# Reading a Nanobody Interface on a DUF2203 Domain

## The two sequences

Our target is a bacterial DUF2203 domain-containing protein, a family whose name marks it as a domain of unknown function. The binder is a nanobody, a single antibody domain that reaches its target mostly through three loops, CDR1, CDR2 and CDR3.

Target sequence: MTDTAVKYFTVAEANAALPYVRRVVEDIVAEYERWRDAIYRYELLSAGSAAEGGETEEQVALRADVDGIAQRINDYINELSAVGCVFKGFDGGLVDFYSRRETRDIFLCWKLGEAEIAHWHEIDAGFAGRQPLDPALMHRESD

Starting nanobody: QVQLVESGGGLVQPGRSLRLSCAASGYTLGFIRVAWYRQAPGKQRELVASILGDDYITYADSVKGRFTISRDNGKNTVYLQMNSLKPEDTAVYYCNVGFDLYWGQGTQVTVSS

Numbers simply count along each chain as shown, not by an antibody scheme. Structures and binding effects alike are computed estimates, and only experiments could confirm them.

## The site

The site on the target is mostly helical, with one loop residue, Phe90, at its edge. Trp35, Ile39, Ala70, Ile73 and Phe90 offer greasy surface. Around them sit charged residues, Glu43, Arg63 and Asp67, and polar ones such as Asn74.

In the starting model, the binder's CDR1 lays Phe31 and Ile32 over the Trp35 and Ala70 region, while Tyr27 reaches Ala70 and Asn74. From CDR2, Leu52 meets Ile39 and Tyr56 lies against Glu43. From CDR3, Phe99 nestles among Tyr42, Arg63 and Val66, Asp100 pairs with Arg63, Leu101 rests on Asp67, and Tyr102 hydrogen-bonds to Gln71.

Each mutant is compared with the working design, the best version so far. A substitution carries forward only if its mutant is predicted to bind better.

## Across the three loops

We begin in CDR1 with phenylalanine 31 to glutamine. The binder's Phe31 packs against the target's Trp35, Ala70, Ile73 and Phe90. It is the glutamine variant whose binding we assess here, and that binding is predicted to be weaker than the working design's. The model finds no placement for Gln31 that we can trust. Probably a polar side chain is a poor substitute for an aromatic ring on so greasy a patch. Phe31 stays.

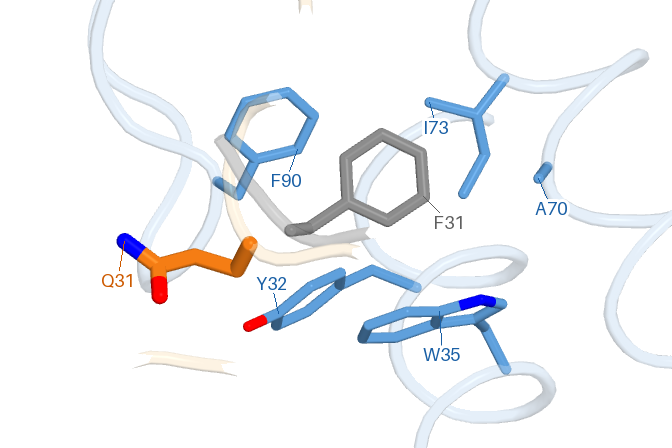
Phenylalanine 31 to glutamine, laid onto the earlier design's pose, with the old side chain gray, the new one orange, and the target's Trp35, Ala70, Ile73 and Phe90 blue. These views use one predicted model apiece and draw its polar contacts as dashes; the text goes by what most predictions agree on, which may be fewer bonds.

The next mutant has two substitutions: glycine 53 to valine in CDR2 and aspartate 100 to proline in CDR3. Gly53 only grazes Trp35. Asp100 does more: a salt bridge with Arg63 and a backbone hydrogen bond to Asp67, despite sitting near that residue's like charge. If both changes are introduced, binding is predicted to weaken greatly. No reliable pose emerges for either new residue. Proline cannot replace the charge that pairs with Arg63, a likely cost, but the pair alone cannot tell us which change does the harm. Neither is kept.

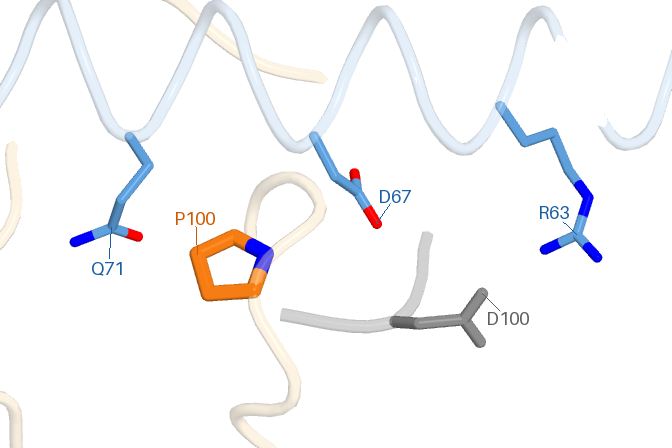
Aspartate 100 to proline, laid onto the earlier design's pose, with the target's Arg63, Asp67 and Gln71.

Now phenylalanine 99 to serine, also in CDR3. Phe99 packs on Tyr42, Arg63 and Val66, and its backbone hydrogen-bonds to Asp67. The substitution makes predicted binding much weaker. Again the model offers no dependable position for the new side chain. Serine is small and polar, so the likely loss is the ring's broad apolar contact. Phe99 remains.

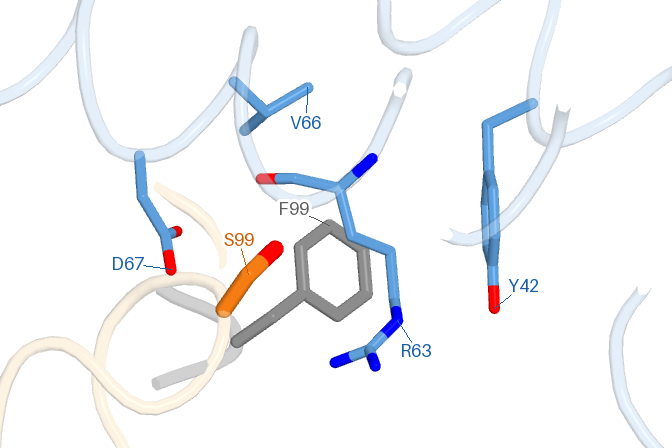
Phenylalanine 99 to serine, laid onto the earlier design's pose, with the target's Tyr42, Arg63, Val66 and Asp67.

Back in CDR1, consider arginine 33 to asparagine. Arg33 makes only slight contact with Trp35. Predicted affinity for the target after the change: greatly reduced. Asn33 has no trustworthy pose, and so light a contact does not explain so large an effect. The working design keeps Arg33.

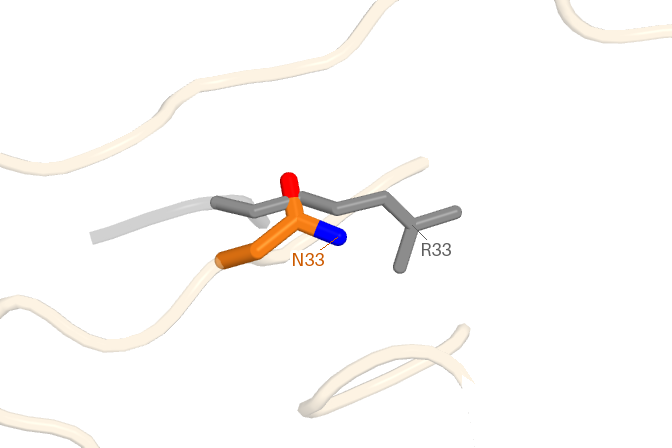
Arginine 33 to asparagine, with no target residue close enough to be drawn.

## The second loop beside Glu43

In CDR2 we come to tyrosine 56 to lysine. Tyr56 lies against the target's Glu43. This is the lysine variant, and its binding is predicted to be stronger than the working design's. Lys56 itself only brushes Glu43. Elsewhere, the backbone of Gly26 gains a hydrogen bond to Asn74, and Phe99 now reaches Ile39. A positive charge near a negative one is a plausible help, though the direct contact is modest. Lysine 56 enters the working design.

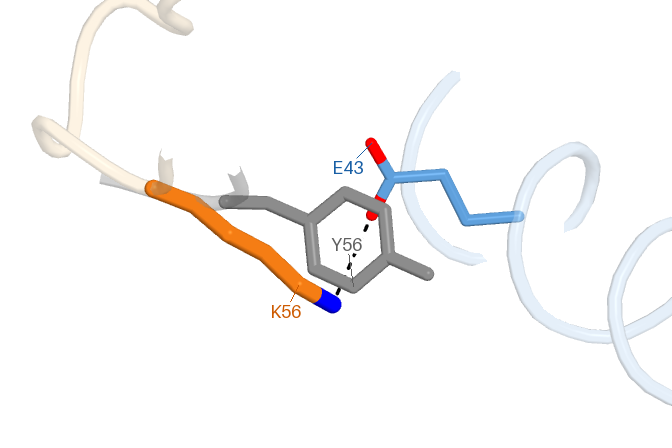
Tyrosine 56 to lysine, with the target's Glu43.

Close by is threonine 58 to asparagine. Thr58 has no steady contact with the target. If asparagine is introduced, binding is predicted to stay about the same. Asn58 grazes Glu43, while Phe31 picks up Ile77 and Leu52 picks up Trp35. These small gains evidently add little in the prediction. Threonine stays.

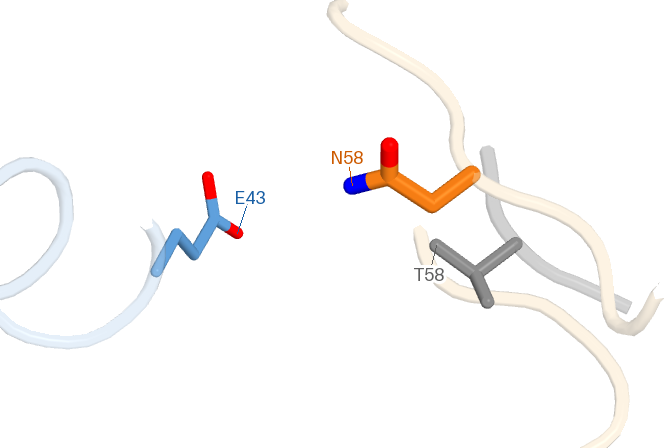
Threonine 58 to asparagine, with the target's Glu43.

## Leu52 and the third loop

This mutant pairs leucine 52 to alanine in CDR2 with glycine 98 to aspartate in CDR3. Leu52 lightly touches Ile39 and Glu43; Gly98 barely meets Asp67. Together they make predicted binding weaker. Ala52 has no steady contact. Asp98 packs on Val66 and Asp67 and its side chain hydrogen-bonds to the Asp67 backbone, yet Tyr27, Phe31 and Phe99 each lose a contact. Crowding two negative charges together may offset what Asp98 gains, but the two substitutions cannot be separated here. Neither carries forward.

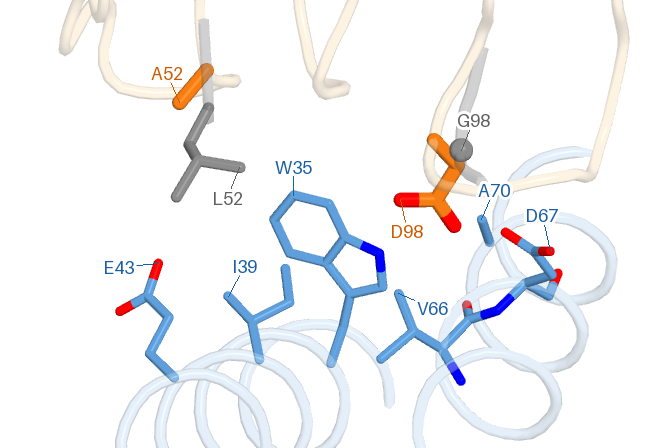
Glycine 98 to aspartate and leucine 52 to alanine, with the target's Trp35, Ile39, Glu43, Val66, Asp67 and Ala70.

Position 99 returns, this time as phenylalanine to aspartate. Phe99 now packs on Ile39, Tyr42, Arg63 and Val66, with its backbone still bonded to Asp67. Predicted affinity after the substitution: greatly reduced. Asp99 has no pose worth reading. As with serine, the likely problem is losing a large apolar ring. Phe99 stays.

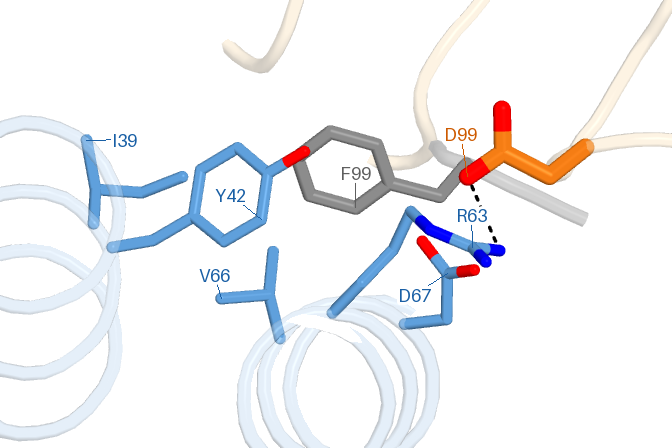
Phenylalanine 99 to aspartate, with the target's Ile39, Tyr42, Arg63, Val66 and Asp67.

Leucine 52 to tyrosine keeps bulk but adds a ring and a hydroxyl. The leucine makes light contact with Ile39 and Glu43. It is the tyrosine variant we assess, and its binding is predicted to be on par with the working design's. Tyr52 packs on Trp35, Ile39 and Glu43 and hydrogen-bonds to Glu43. Meanwhile, Phe31 loses Ile73 and Ile32 loses Ala70, so gains and losses may roughly cancel. Leucine is retained.

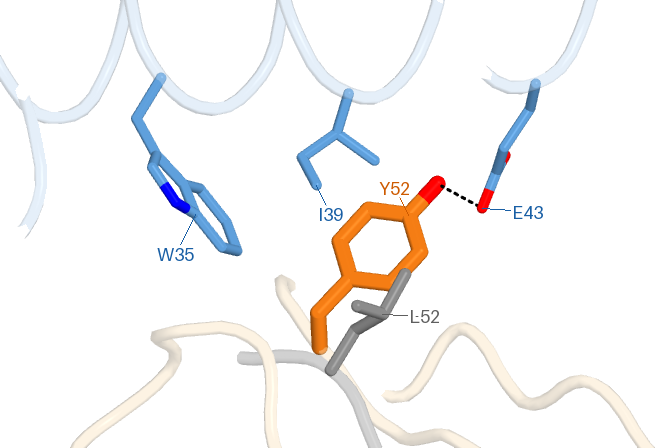
Leucine 52 to tyrosine, with the target's Trp35, Ile39 and Glu43.

## The first loop, and position 56 again

Two CDR1 substitutions arrive together: leucine 29 to serine and isoleucine 32 to leucine. Leu29 has no steady target contact, while Ile32 packs on Trp35 and Ala70. If both are introduced, binding is predicted to improve. Ser29 packs on Asn74 and its backbone hydrogen-bonds there. Leu32 spreads across the target's Tyr32, Trp35, Ala70, Ile73 and Phe90. In exchange, Gly26 loses its bond to Asn74 and Tyr27 loses Ala70. Wider apolar contact is a plausible benefit, but the credit belongs to the pair. Both join the working design.

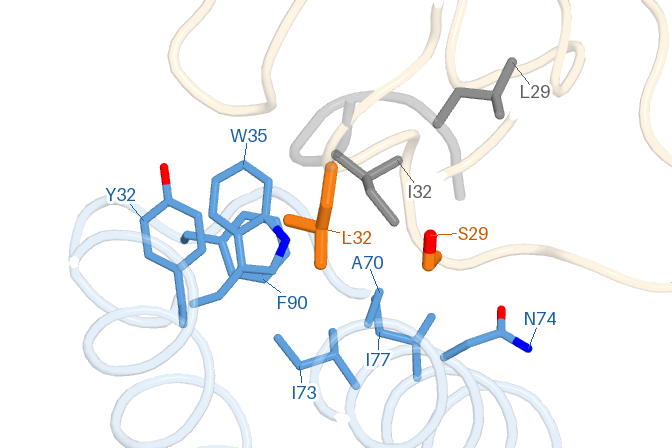
Isoleucine 32 to leucine and leucine 29 to serine, with the target's Tyr32, Trp35, Ala70, Ile73, Asn74, Ile77 and Phe90.

In CDR2, we have lysine 56 to histidine. In the current model, Lys56 forms a salt bridge with Glu43. The substitution makes predicted binding no different, give or take. His56 merely grazes Tyr40, and the salt bridge is gone. The contacts do not explain why that loss costs so little. Lysine remains.

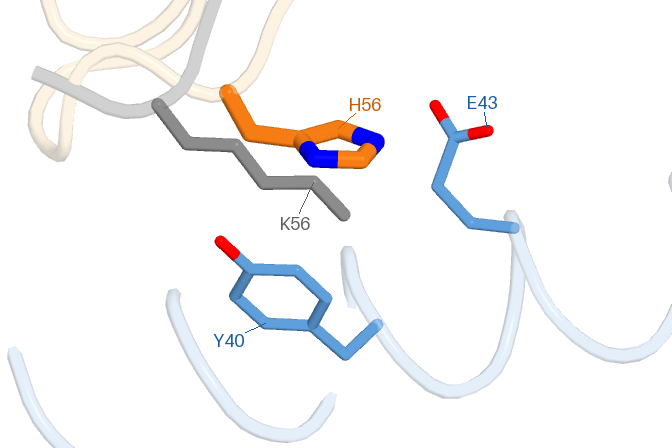
Lysine 56 to histidine, with the target's Tyr40 and Glu43.

## Around Asp100 and Leu52

A CDR3 pair comes next: aspartate 100 to tryptophan and leucine 101 to lysine. Asp100 still bridges to Arg63 and bonds to Asp67 through its backbone. Leu101 packs on Asp67 and Gln71, with its own backbone bond to Asp67. Predicted affinity after both changes: greatly reduced. The binder shifts. Trp100 packs on Tyr42 and Lys101 barely meets Asp67, while Lys56 loses its salt bridge and Phe99 its backbone bond. Loss of the charge facing Arg63 is a likely factor, though the pair hides each share. Both originals stay.

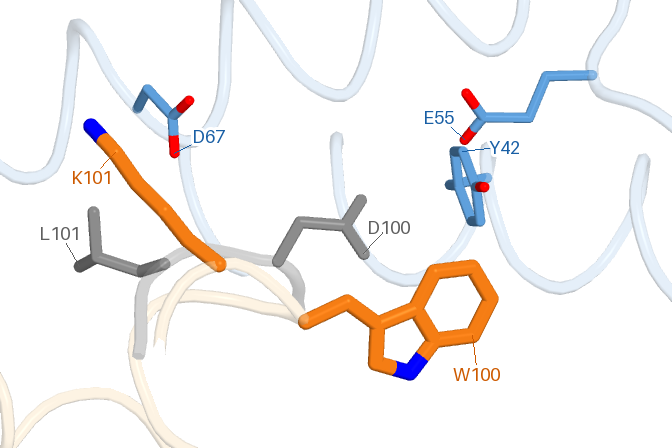
Aspartate 100 to tryptophan and leucine 101 to lysine, the old binder laid onto the new pose, with the target's Tyr42, Glu55 and Asp67.

Now leucine 52 to alanine, by itself. Leu52 currently packs on Trp35 and Ile39. This is the alanine variant, and its binding is predicted to be far weaker than the working design's. No dependable pose appears for Ala52. Alanine is apolar too, so lost size is the likelier fault. Leu52 stays.

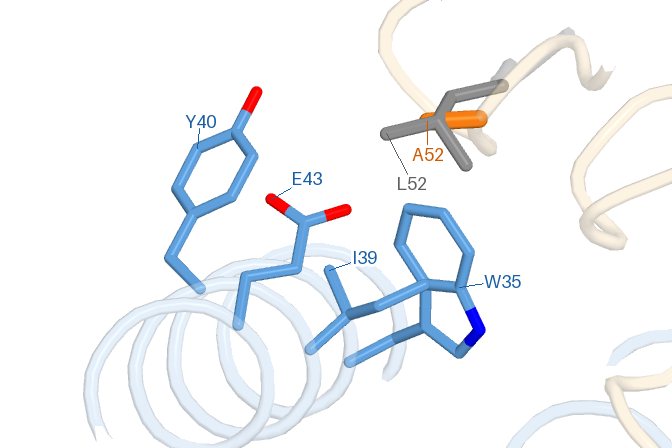
Leucine 52 to alanine, laid onto the earlier design's pose, with the target's Trp35, Ile39, Tyr40 and Glu43.

The following mutant joins leucine 32 to tyrosine with aspartate 100 to valine. Leu32 covers the target's Tyr32, Trp35, Ala70, Ile73 and Phe90; Asp100 holds Arg63 and Asp67 as before. If both are introduced, binding is predicted to weaken greatly. The binder adopts a different pose. Its Tyr32 packs only on the target's Tyr32 and Phe90, and Val100 just brushes Asp67, Ala70 and Asn74. Valine has no charge to offer Arg63, a plausible part of the loss, but blame cannot be divided. Neither is kept.

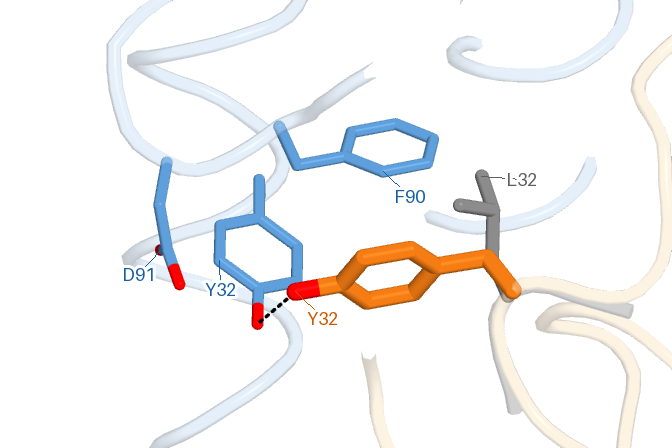
Leucine 32 to tyrosine, the old binder laid onto the new pose, with the target's Tyr32, Phe90 and Asp91.

Another pair: leucine 52 to valine and tyrosine 102 to histidine. Leu52 packs on Trp35 and Ile39, while Tyr102 has only a faint touch on Gln71. Together they make predicted binding weaker. The pose changes again: Val52 lands on the target's Tyr32 and Phe90, and His102 has no steady contact. Valine's smaller side chain may fill the original place less well, but histidine came along too. The working design is unchanged.

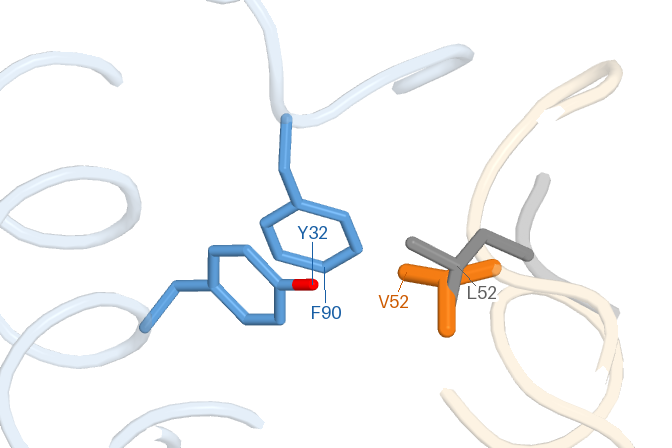
Leucine 52 to valine, the old binder laid onto the new pose, with the target's Tyr32 and Phe90.

## Positions 53 and 54

Glycine 53 to valine reappears, now alone. Gly53 grazes the target's Tyr32 and Trp35. Predicted affinity after the substitution: improved. Val53 packs on Tyr32, Trp35 and Phe90, at the price of Leu32's contact with Ile73. An apolar side chain where glycine has none probably suits this greasy surface. That makes proline 100 the likelier culprit in the earlier pair, although the background has changed since. Valine 53 enters the working design.

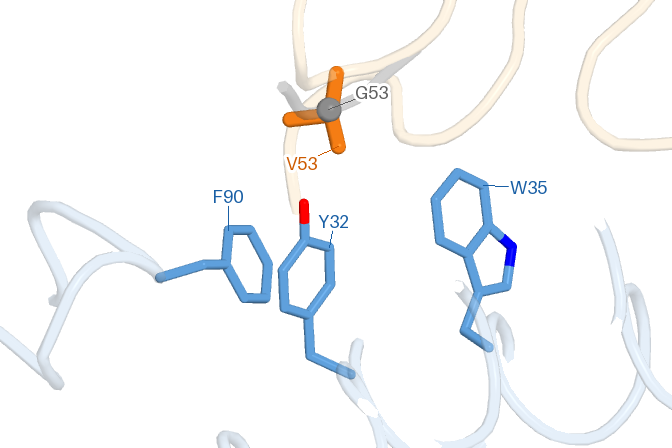
Glycine 53 to valine, with the target's Tyr32, Trp35 and Phe90.

Its neighbor gives us aspartate 54 to tyrosine. Asp54 barely touches the target's Tyr32. It is the tyrosine variant we assess, and its binding is predicted to be much weaker than the working design's. The binder takes up a different pose, with Tyr54 packed on Ile77 and Phe87. The old residue's faint contact does not explain the size of this drop. Asp54 stays.

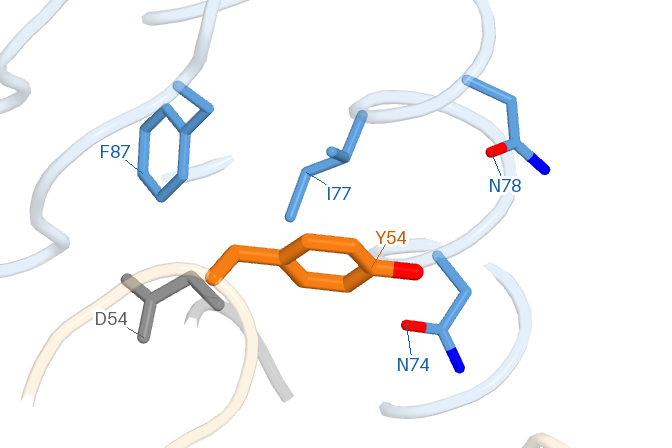
Aspartate 54 to tyrosine, the old binder laid onto the new pose, with the target's Asn74, Ile77, Asn78 and Phe87.

Aspartate 54 to serine is a smaller change at the same spot, with the same faint contact to lose. If it is introduced, binding is predicted to weaken greatly. Ser54 hydrogen-bonds to Glu43, but the pose shifts: Tyr27 loses Asn74, Thr28 loses Asn78, and Leu32 loses the target's Tyr32. Both replacements remove the negative charge, which may matter, though no target contact shows how. Aspartate remains.

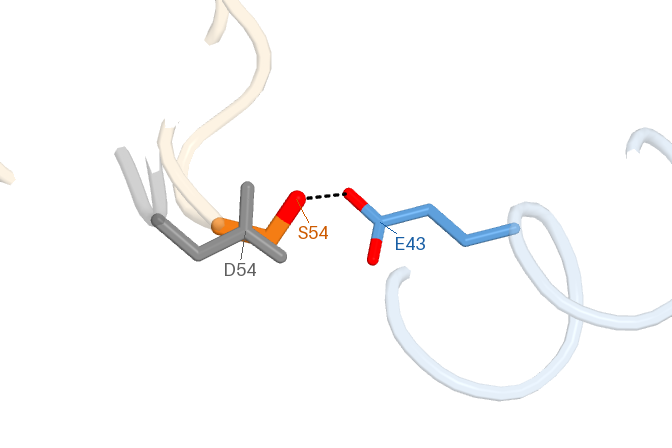
Aspartate 54 to serine, the old binder laid onto the new pose, with the target's Glu43.

## The assembled complex

The overall best is therefore the working design with serine 29, leucine 32, valine 53 and lysine 56. It is predicted to bind far better than the starting nanobody, and its modelled interface is a confident one.

Final nanobody: QVQLVESGGGLVQPGRSLRLSCAASGYTSGFLRVAWYRQAPGKQRELVASILVDDKITYADSVKGRFTISRDNGKNTVYLQMNSLKPEDTAVYYCNVGFDLYWGQGTQVTVSS

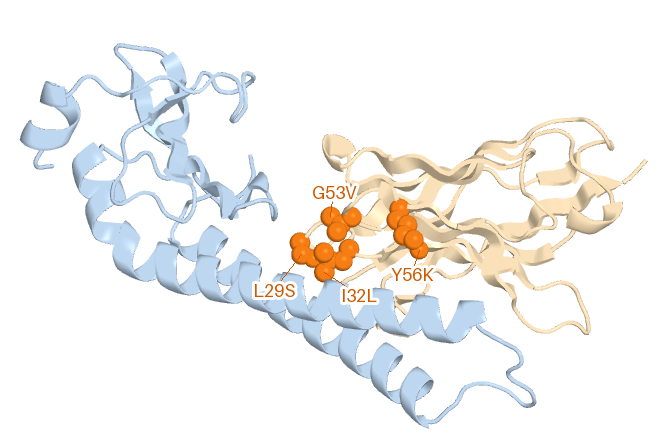
The whole final complex, target pale blue and binder pale orange, with the side chains that differ from the start as orange spheres.

## What this target wants from a binder

The predictions favor a greasy core with charges at its rim. Over the target's Tyr32, Trp35, Ala70 and Phe90, they favor apolar side chains: Phe31 rather than glutamine, Val53 rather than glycine, and Leu32, whose support comes jointly with Ser29. Position 52 favors bulk. Leucine and tyrosine come out about even, alanine alone does badly, and valine is weaker in company with another change.

In CDR3, Phe99 looks essential, since serine and aspartate both fail badly. Asp100 is best left facing Arg63; every replacement is much weaker, though each came with a partner. Extra negative charge beside Asp67 looks risky, on the evidence of one double mutant.

Near Glu43, position 56 favors lysine over tyrosine, with histidine about as good, so the salt bridge seems helpful at most. Position 58 is tolerant of the one change seen. Finally, the predictions advise leaving Arg33 and Asp54 alone, even though their direct contacts do not tell us why.